# Nanobody mutants against a bacterial NFACT RNA-binding domain-containing protein

The target was a bacterial NFACT RNA-binding domain-containing protein.

Target sequence: MMPEVFEYVLPGDWIVLAGKTDADNDRLSLKIAKSDDWWFHVRGMPGSHVILRAKKGVEPDRETLKRAAAIAAYHSKARNGGVVAVSCTQARYVSKPPGAKPGTVSIRKEIVLKVHPGIEER

Starting nanobody (binder), numbered sequentially along the chain: QVQLVETGGGLVQPGGSLKLSCAASGSTSSISTMGWYRQAPGKQRELVATMSVTGLIVSEDSVKGRFTISRDNAKNTVYLQMNSLKPEDTAVYYCNAEDGDDPELEYWGQGTQVTVSS

The predicted pose of the binder on its target:
Amino acid sequence: MMPEVFEYVLPGDWIVLAGKTDADNDRLSLKIAKSDDWWFHVRGMPGSHVILRAKKGVEPDRETLKRAAAIAAYHSKARNGGVVAVSCTQARYVSKPPGAKPGTVSIRKEIVLKVHPGIEER
Amino acid sequence: QVQLVETGGGLVQPGGSLKLSCAASGSTSSISTMGWYRQAPGKQRELVATMSVTGLIVSEDSVKGRFTISRDNAKNTVYLQMNSLKPEDTAVYYCNAEDGDDPELEYWGQGTQVTVSS
Repeated sequence: MMPEVFEYVLPGDWIVLAGKTDADNDRLSLKIAKSDDWWFHVRGMPGSHVILRAKKGVEPDRETLKRAAAIAAYHSKARNGGVVAVSCTQARYVSKPPGAKPGTVSIRKEIVLKVHPGIEER
Repeated sequence: QVQLVETGGGLVQPGGSLKLSCAASGSTSSISTMGWYRQAPGKQRELVATMSVTGLIVSEDSVKGRFTISRDNAKNTVYLQMNSLKPEDTAVYYCNAEDGDDPELEYWGQGTQVTVSS
């Protein structure tokens, strides 16, 4: 079952997917994302789960990671705010605690990126 | 201003359990993420686990499966259930709360000692 997502293409042909509902977020993060994909979510508030698709043999640079984080901030309660802290990790470190509500996950190996919300494709 | 008070620390044998509590008081309406950090003698303070108001958990690898974070938003209280304790879990455990409106503002408790030894 495919989740409903927003899809973005960043410079370098990087694909970003953002979940639309709590159920879409769970499917995206736990079923669709591959182990080396990058995962993003605003810190401490409601927002979409965002996946940056990994490329074989290529690491995203920090600018690419920050652009994906900015999309996560855009798809959050902080959309119209200033600088927002965004959690970042790889999908292998994202898991569903037993009994957790839809859209709620546990993560490890967190990196925090501070970004302005926004979408800068192309 | 927000004050954080930790309780539940103590001395326990290896394999034992403790439950830490941290209650926030004062101007608590903007608190977002709450959680636990620890610092052993001679080491840097490290993350143990945090939980957002919506239930997102961030945790340290070494405690996964043994420690469970939970939270009562109505009481502005965060808990840490620590099971299967090991001597390497010995540390001062600090409660932390982050402000949801100001990303540079956070609060710390004074800490509670957890000692795991025979």

All structures and outcomes below were computed, and none was confirmed by experiment.

## 1. Thr33→Ile

Thr33→Ile, in CDR1, made predicted binding much stronger. The starting nanobody had no reliably modelled binding position, whereas Ile33 rested against target Arg43 and Gly44. The larger, nonpolar side chain probably gave this loop a better surface to lie against. The mutant became the working design.

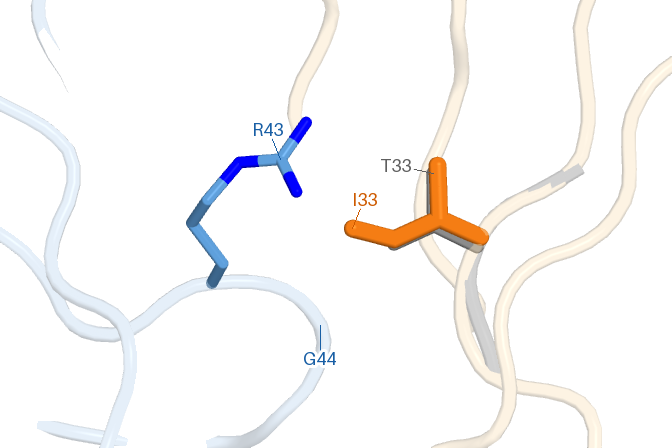
Thr33→Ile beside target Arg43 and Gly44, with the old side chain gray, the new one orange and target residues blue. Dashes in these pictures mark polar contacts in a single prediction; some don't hold up in repeat predictions, and the text doesn't count them.

## 2. Ser32→Asn

With Ser32→Asn in CDR1, the nanobody was predicted to bind far worse. Both residues touched target Gly44, and asparagine added a hydrogen bond to its backbone. These contacts did not explain the decline. Ser32 was retained.

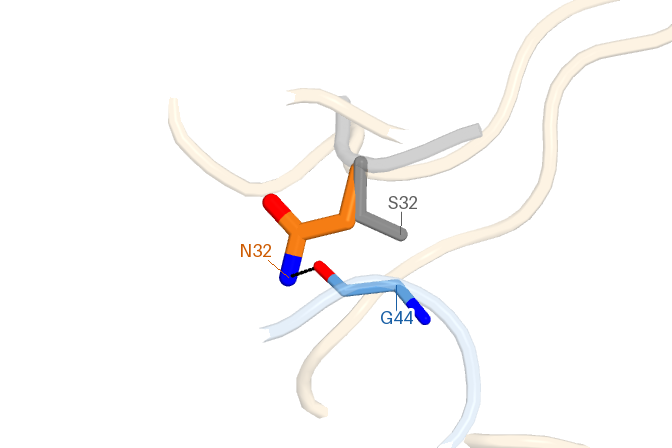
Ser32→Asn beside target Gly44.

## 3. Gly55→Glu and Glu104→Arg

Gly55→Glu in CDR2 and Glu104→Arg in CDR3 gave a poorer predicted binder, which was discarded. Glu55 formed a salt bridge with target Lys101, but the charge reversal at binder position 104 removed one with target Lys114. Binder Thr54 also lost its backbone hydrogen bond to target Thr104, and binder Leu56 exchanged contact with target His41 for Val105. Either mutation could have been responsible.

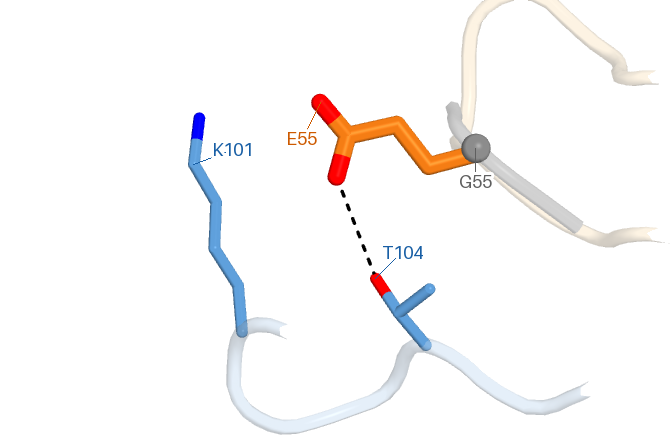
Gly55→Glu with target Lys101 and Thr104.

## 4. Ser59→Pro and Glu104→Asp

Ser59→Pro in CDR2, combined with Glu104→Asp, was predicted to be severely damaging and was dropped. The nanobody could no longer be placed reliably. Ser59 had hydrogen-bonded to target Ile107, backbone to backbone, and proline, lacking an amide hydrogen, may have disrupted that pairing. The shorter Asp104 may also have struggled to reach target Lys114.

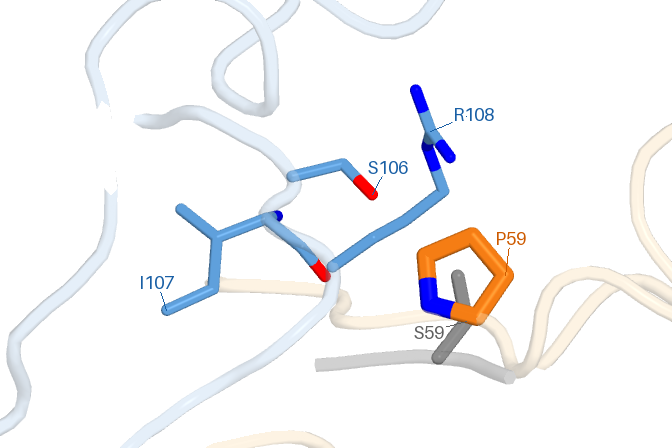
Ser59→Pro, overlaid on the earlier design's pose, with target Ser106, Ile107 and Arg108.

## 5. Leu56→Phe and Glu106→Gln

Predicted binding was stronger with Leu56→Phe in CDR2 and Glu106→Gln in CDR3. Leu56 had touched target Trp39 and His41; the broader phenylalanine ring also reached His49, Gly103, Thr104 and Val105, although binder Thr54 lost contact with target Met45. Binder position 106 made no consistent contact before or after. Fuller packing was a plausible cause, but neither mutation was tested alone. Both were carried forward.

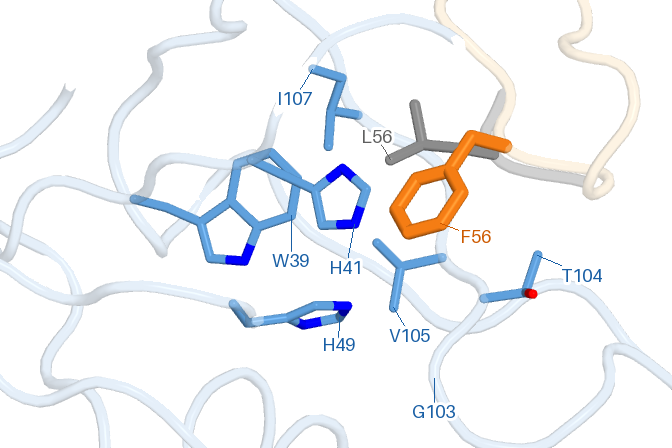
Leu56→Phe among target Trp39, His41, His49, Gly103, Thr104 and Val105.

## 6. Pro103→Ile

Pro103→Ile, in CDR3, was predicted to be advantageous and joined the working design. Proline had only grazed target Val83 and Ala85, whereas isoleucine settled against Val83 and Lys114. Its branched hydrocarbon probably suited the valine and the nonpolar stem of the lysine.

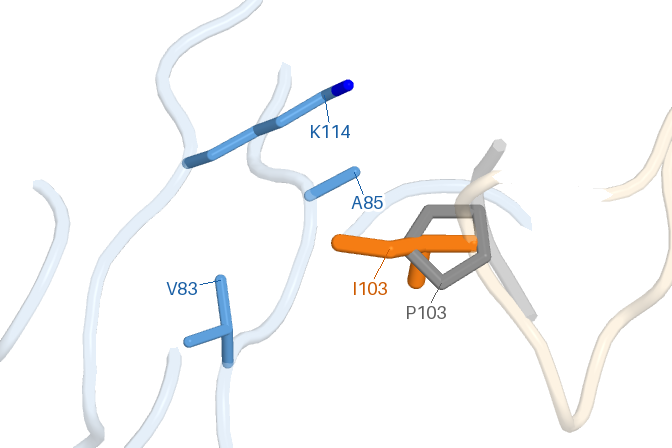
Pro103→Ile with target Val83, Ala85 and Lys114.

## 7. Ser32→Gly

Ser32→Gly weakened predicted binding. Removing the side chain ended steady contact with target Gly44, and binder Ile103 lost touch with target Lys114. Glycine may also have made CDR1 more flexible. Serine was kept.

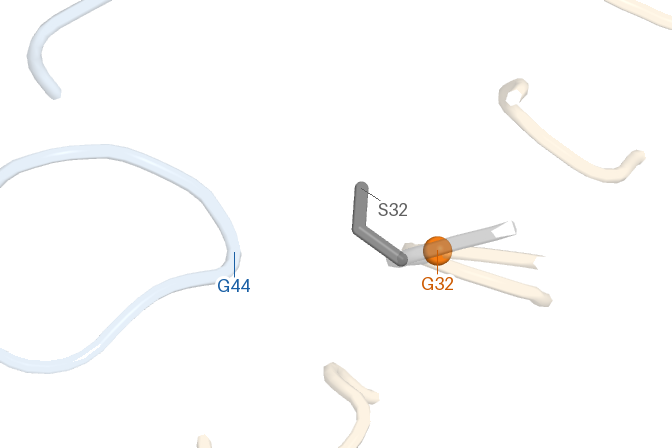
Ser32→Gly beside target Gly44.

## 8. Phe56→His and Glu98→Gln

The mutant carrying Phe56→His and the CDR3 mutation Glu98→Gln was a much poorer predicted binder and was rejected. No dependable binding arrangement emerged. Phe56 had lain against target Trp39, His41, Thr104 and Val105, while Glu98 had formed a salt bridge with target Arg43. A more polar ring, the loss of that charge, or both could have been the cause.

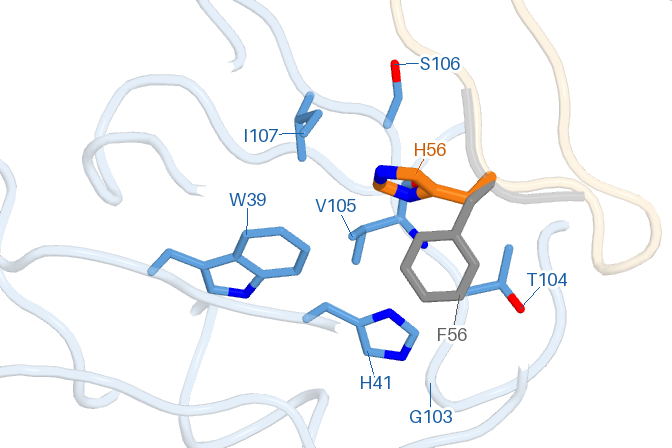
Phe56→His, overlaid on the earlier design's pose, with target Trp39, His41, Thr104 and Val105.

## 9. Ile33→Ser and Glu98→Ala

Ile33→Ser with Glu98→Ala made predicted binding far weaker, leaving the nanobody's position uncertain. Both original residues had engaged target Arg43, the isoleucine by packing that extended to Gly44 and the glutamate by charge. Shortening both probably left that loop with little support. Neither mutation was kept.

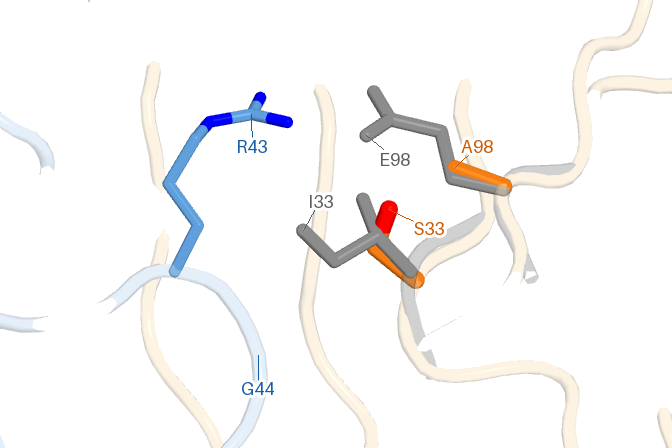
Ile33→Ser and Glu98→Ala, overlaid on the earlier design's pose, with target Arg43 and Gly44.

## 10. Ser32→Val and Phe56→Tyr

After Ser32→Val and Phe56→Tyr, the nanobody was predicted to bind worse. Val32 still touched target Gly44. Tyr56 preserved the ring's packing and added hydrogen bonds to target His41, His49 and the Gly103 backbone. The contacts offered no clear explanation, although burying a hydroxyl carries a cost that new bonds may not repay. The working design was unchanged.

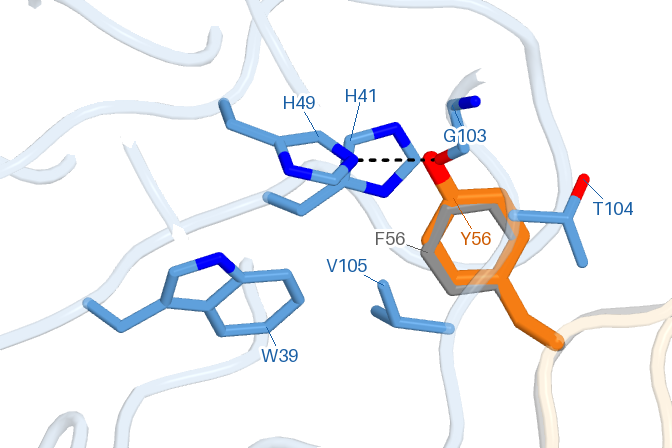
Phe56→Tyr with target Trp39, His41, His49 and Gly103.

## 11. Ile57→Trp

Ile57→Trp, in CDR2, was predicted to be highly damaging. Ile57 had touched target Ser106 and formed backbone hydrogen bonds with Val105 and Ile107. Tryptophan gained contact with Pro97 but lost the Val105 bond, suggesting that its bulk distorted the backbone pairing. Isoleucine stayed.

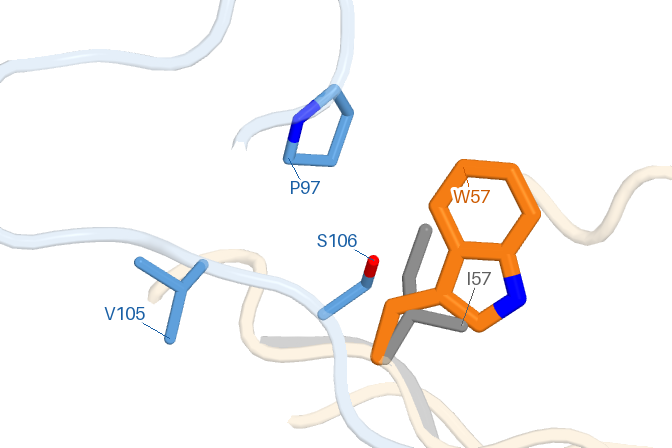
Ile57→Trp with target Pro97, Val105 and Ser106.

## 12. Thr54→Tyr and Ser59→Val

Thr54→Tyr and Ser59→Val, both in CDR2, produced a better predicted binder. Thr54 had only brushed target Thr104; Tyr54 made a backbone hydrogen bond to it and lay against Gly44, Met45 and Pro46. Val59 kept the backbone bond with target Ile107 and added packing against Arg108, which binder Asp61 gave up. Either larger side chain may have helped, and both entered the working design.

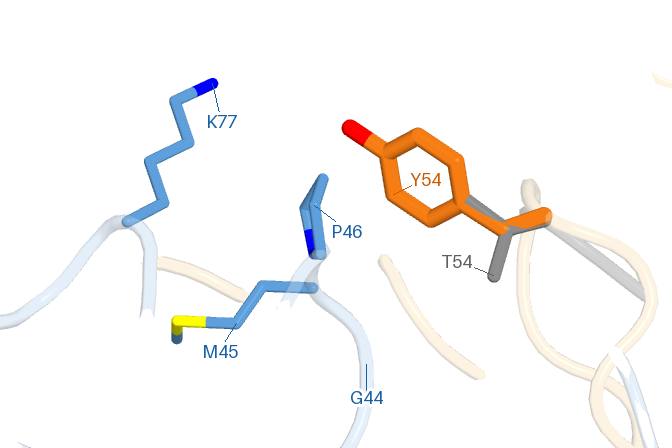
Thr54→Tyr with target Gly44, Met45 and Pro46.

## 13. Ile33→Phe and Val59→Ser

Predicted binding was much weaker with Ile33→Phe and Val59→Ser, and the pair was discarded. The complex could not be modelled with confidence. Since earlier designs had docked with Ser59, the likelier cause was a ring fitting poorly against target Arg43 and Gly44, though losing the valine's contact with target Arg108 may have contributed.

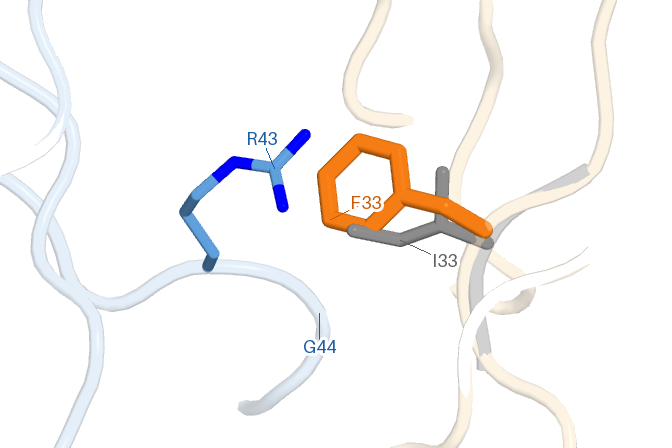
Ile33→Phe, overlaid on the earlier design's pose, with target Arg43 and Gly44.

## 14. Ile33→Asn

The Ile33→Asn mutant was predicted to bind far worse. Asparagine only skimmed target Arg43 and Gly44, and a new contact between binder Ser52 and target Gly44 did not compensate. This supported a preference for nonpolar packing here, and Ile33 remained.

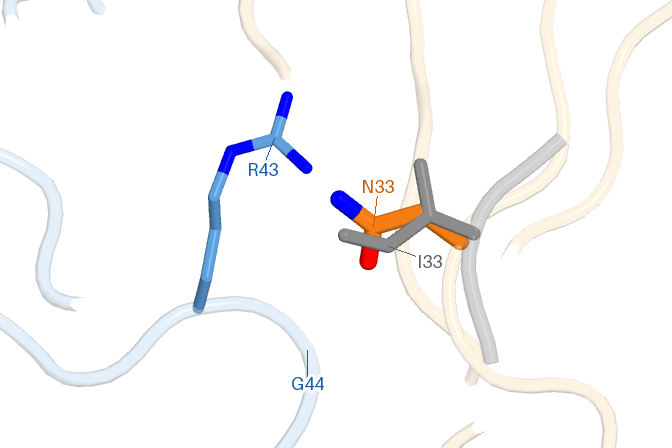
Ile33→Asn beside target Arg43 and Gly44.

## 15. Tyr54→Phe and Phe56→Met

Together, Tyr54→Phe and Phe56→Met were predicted to be tolerated, with essentially no change. Phe54 reproduced the tyrosine's contacts, suggesting that the hydroxyl was dispensable. Met56 still touched target His41 and Val105 but no longer Trp39. Lacking a gain, the pair was not adopted.

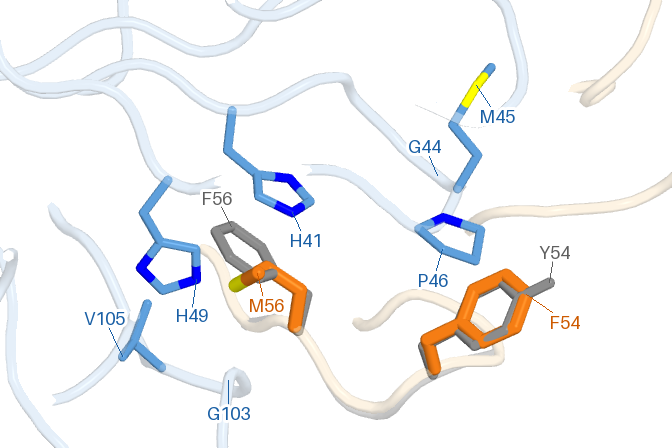
Tyr54→Phe and Phe56→Met with target His41, Gly44, Met45, Pro46 and Val105.

## 16. Gly55→Leu

Gly55→Leu gave a far poorer predicted binder. Glycine had lightly touched target Thr104 and Val105. Leucine pressed against Thr104 and binder Phe56 reached target Ser87, but binder Tyr54 lost its backbone hydrogen bond to target Thr104. A side chain here probably displaced the CDR2 loop, and Gly55 was retained.

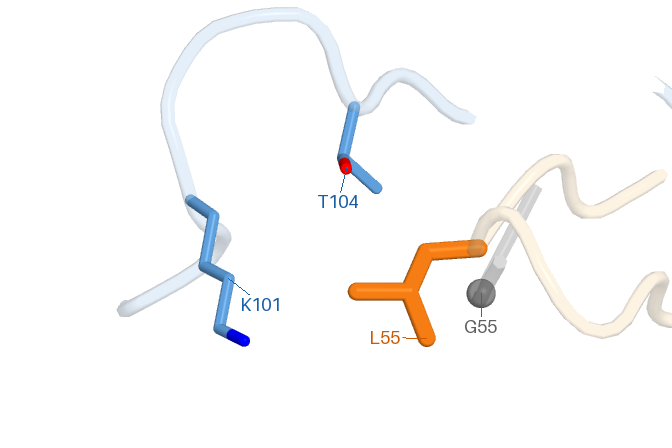
Gly55→Leu with target Lys101 and Thr104.

## 17. Tyr54→Arg and Gly55→Ala

Tyr54→Arg with Gly55→Ala was predicted to be very damaging and was set aside. Arg54 formed a salt bridge with target Asp22 in place of the tyrosine's packing and backbone bond. Ala55 made only glancing contacts, while binder Phe56 newly touched target Arg43 and Ser87. The loop appeared to have shifted, which either mutation could have caused.

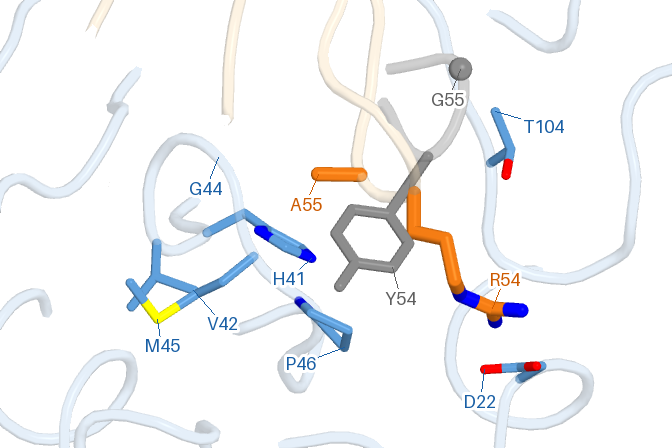
Tyr54→Arg and Gly55→Ala with target Asp22, Gly44, Met45, Pro46 and Thr104.

## 18. Ser32→Asp

Ser32→Asp left predicted binding far weaker and was not kept. Serine had sat against target Gly44, whereas aspartate made only faint contact with Gly44 and Met45. Its charge found no partner and may have been unfavorable so close to this loop.

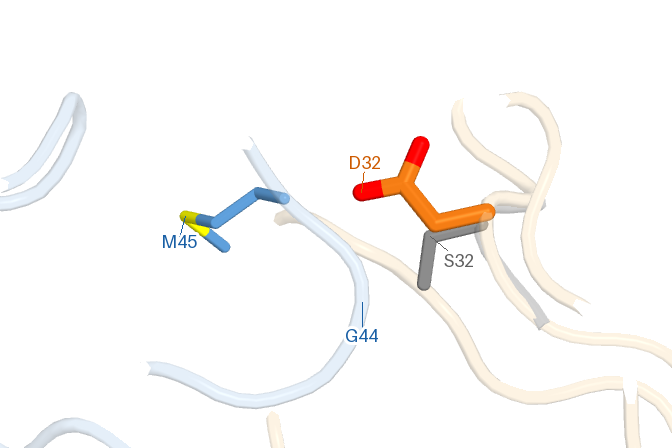
Ser32→Asp beside target Gly44 and Met45.

## Final design and target preferences

Mutant 12 was the best design overall, carrying Thr33→Ile, Thr54→Tyr, Leu56→Phe, Ser59→Val, Pro103→Ile and Glu106→Gln. It had a confidently modelled interface and was predicted to bind far better than the starting nanobody.

Final sequence: QVQLVETGGGLVQPGGSLKLSCAASGSTSSISIMGWYRQAPGKQRELVATMSVYGFIVVEDSVKGRFTISRDNAKNTVYLQMNSLKPEDTAVYYCNAEDGDDIELQYWGQGTQVTVSS

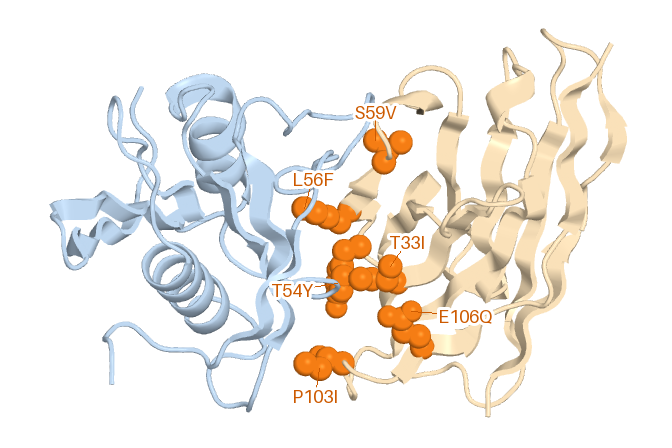
The final complex, with the target pale blue, the binder pale orange and side chains that differ from the start as orange spheres.

The predictions favored covering the target's Arg43–Pro46 loop with a small serine at binder position 32, isoleucine at 33 and an aromatic ring at 54. They favored a hydrophobic side chain at 56, phenylalanine or possibly methionine, against target His41 and Val105, and isoleucine at 103 against target Val83 and Lys114. Binder Ile57 and Val59 paired backbones with target Val105–Ile107, while binder Val58 touched target Ile107 and Glu110.

Acidic binder residues met the target's basic ones: Glu98 with Arg43, Glu104 with Lys114, and framework Asp61 with Arg108 and Lys109. None was mutated alone, but every mutant altering Glu98 or Glu104 was predicted to bind worse.

The predictions argued against replacing binder Ser32 or Gly55, and against polar residues at 33 or tryptophan at 57. Less certainly, they disfavored phenylalanine at 33, polar rings at 56 and proline at 59. Overall, they favored well-fitted nonpolar packing and intact backbone hydrogen bonds over added polar contacts.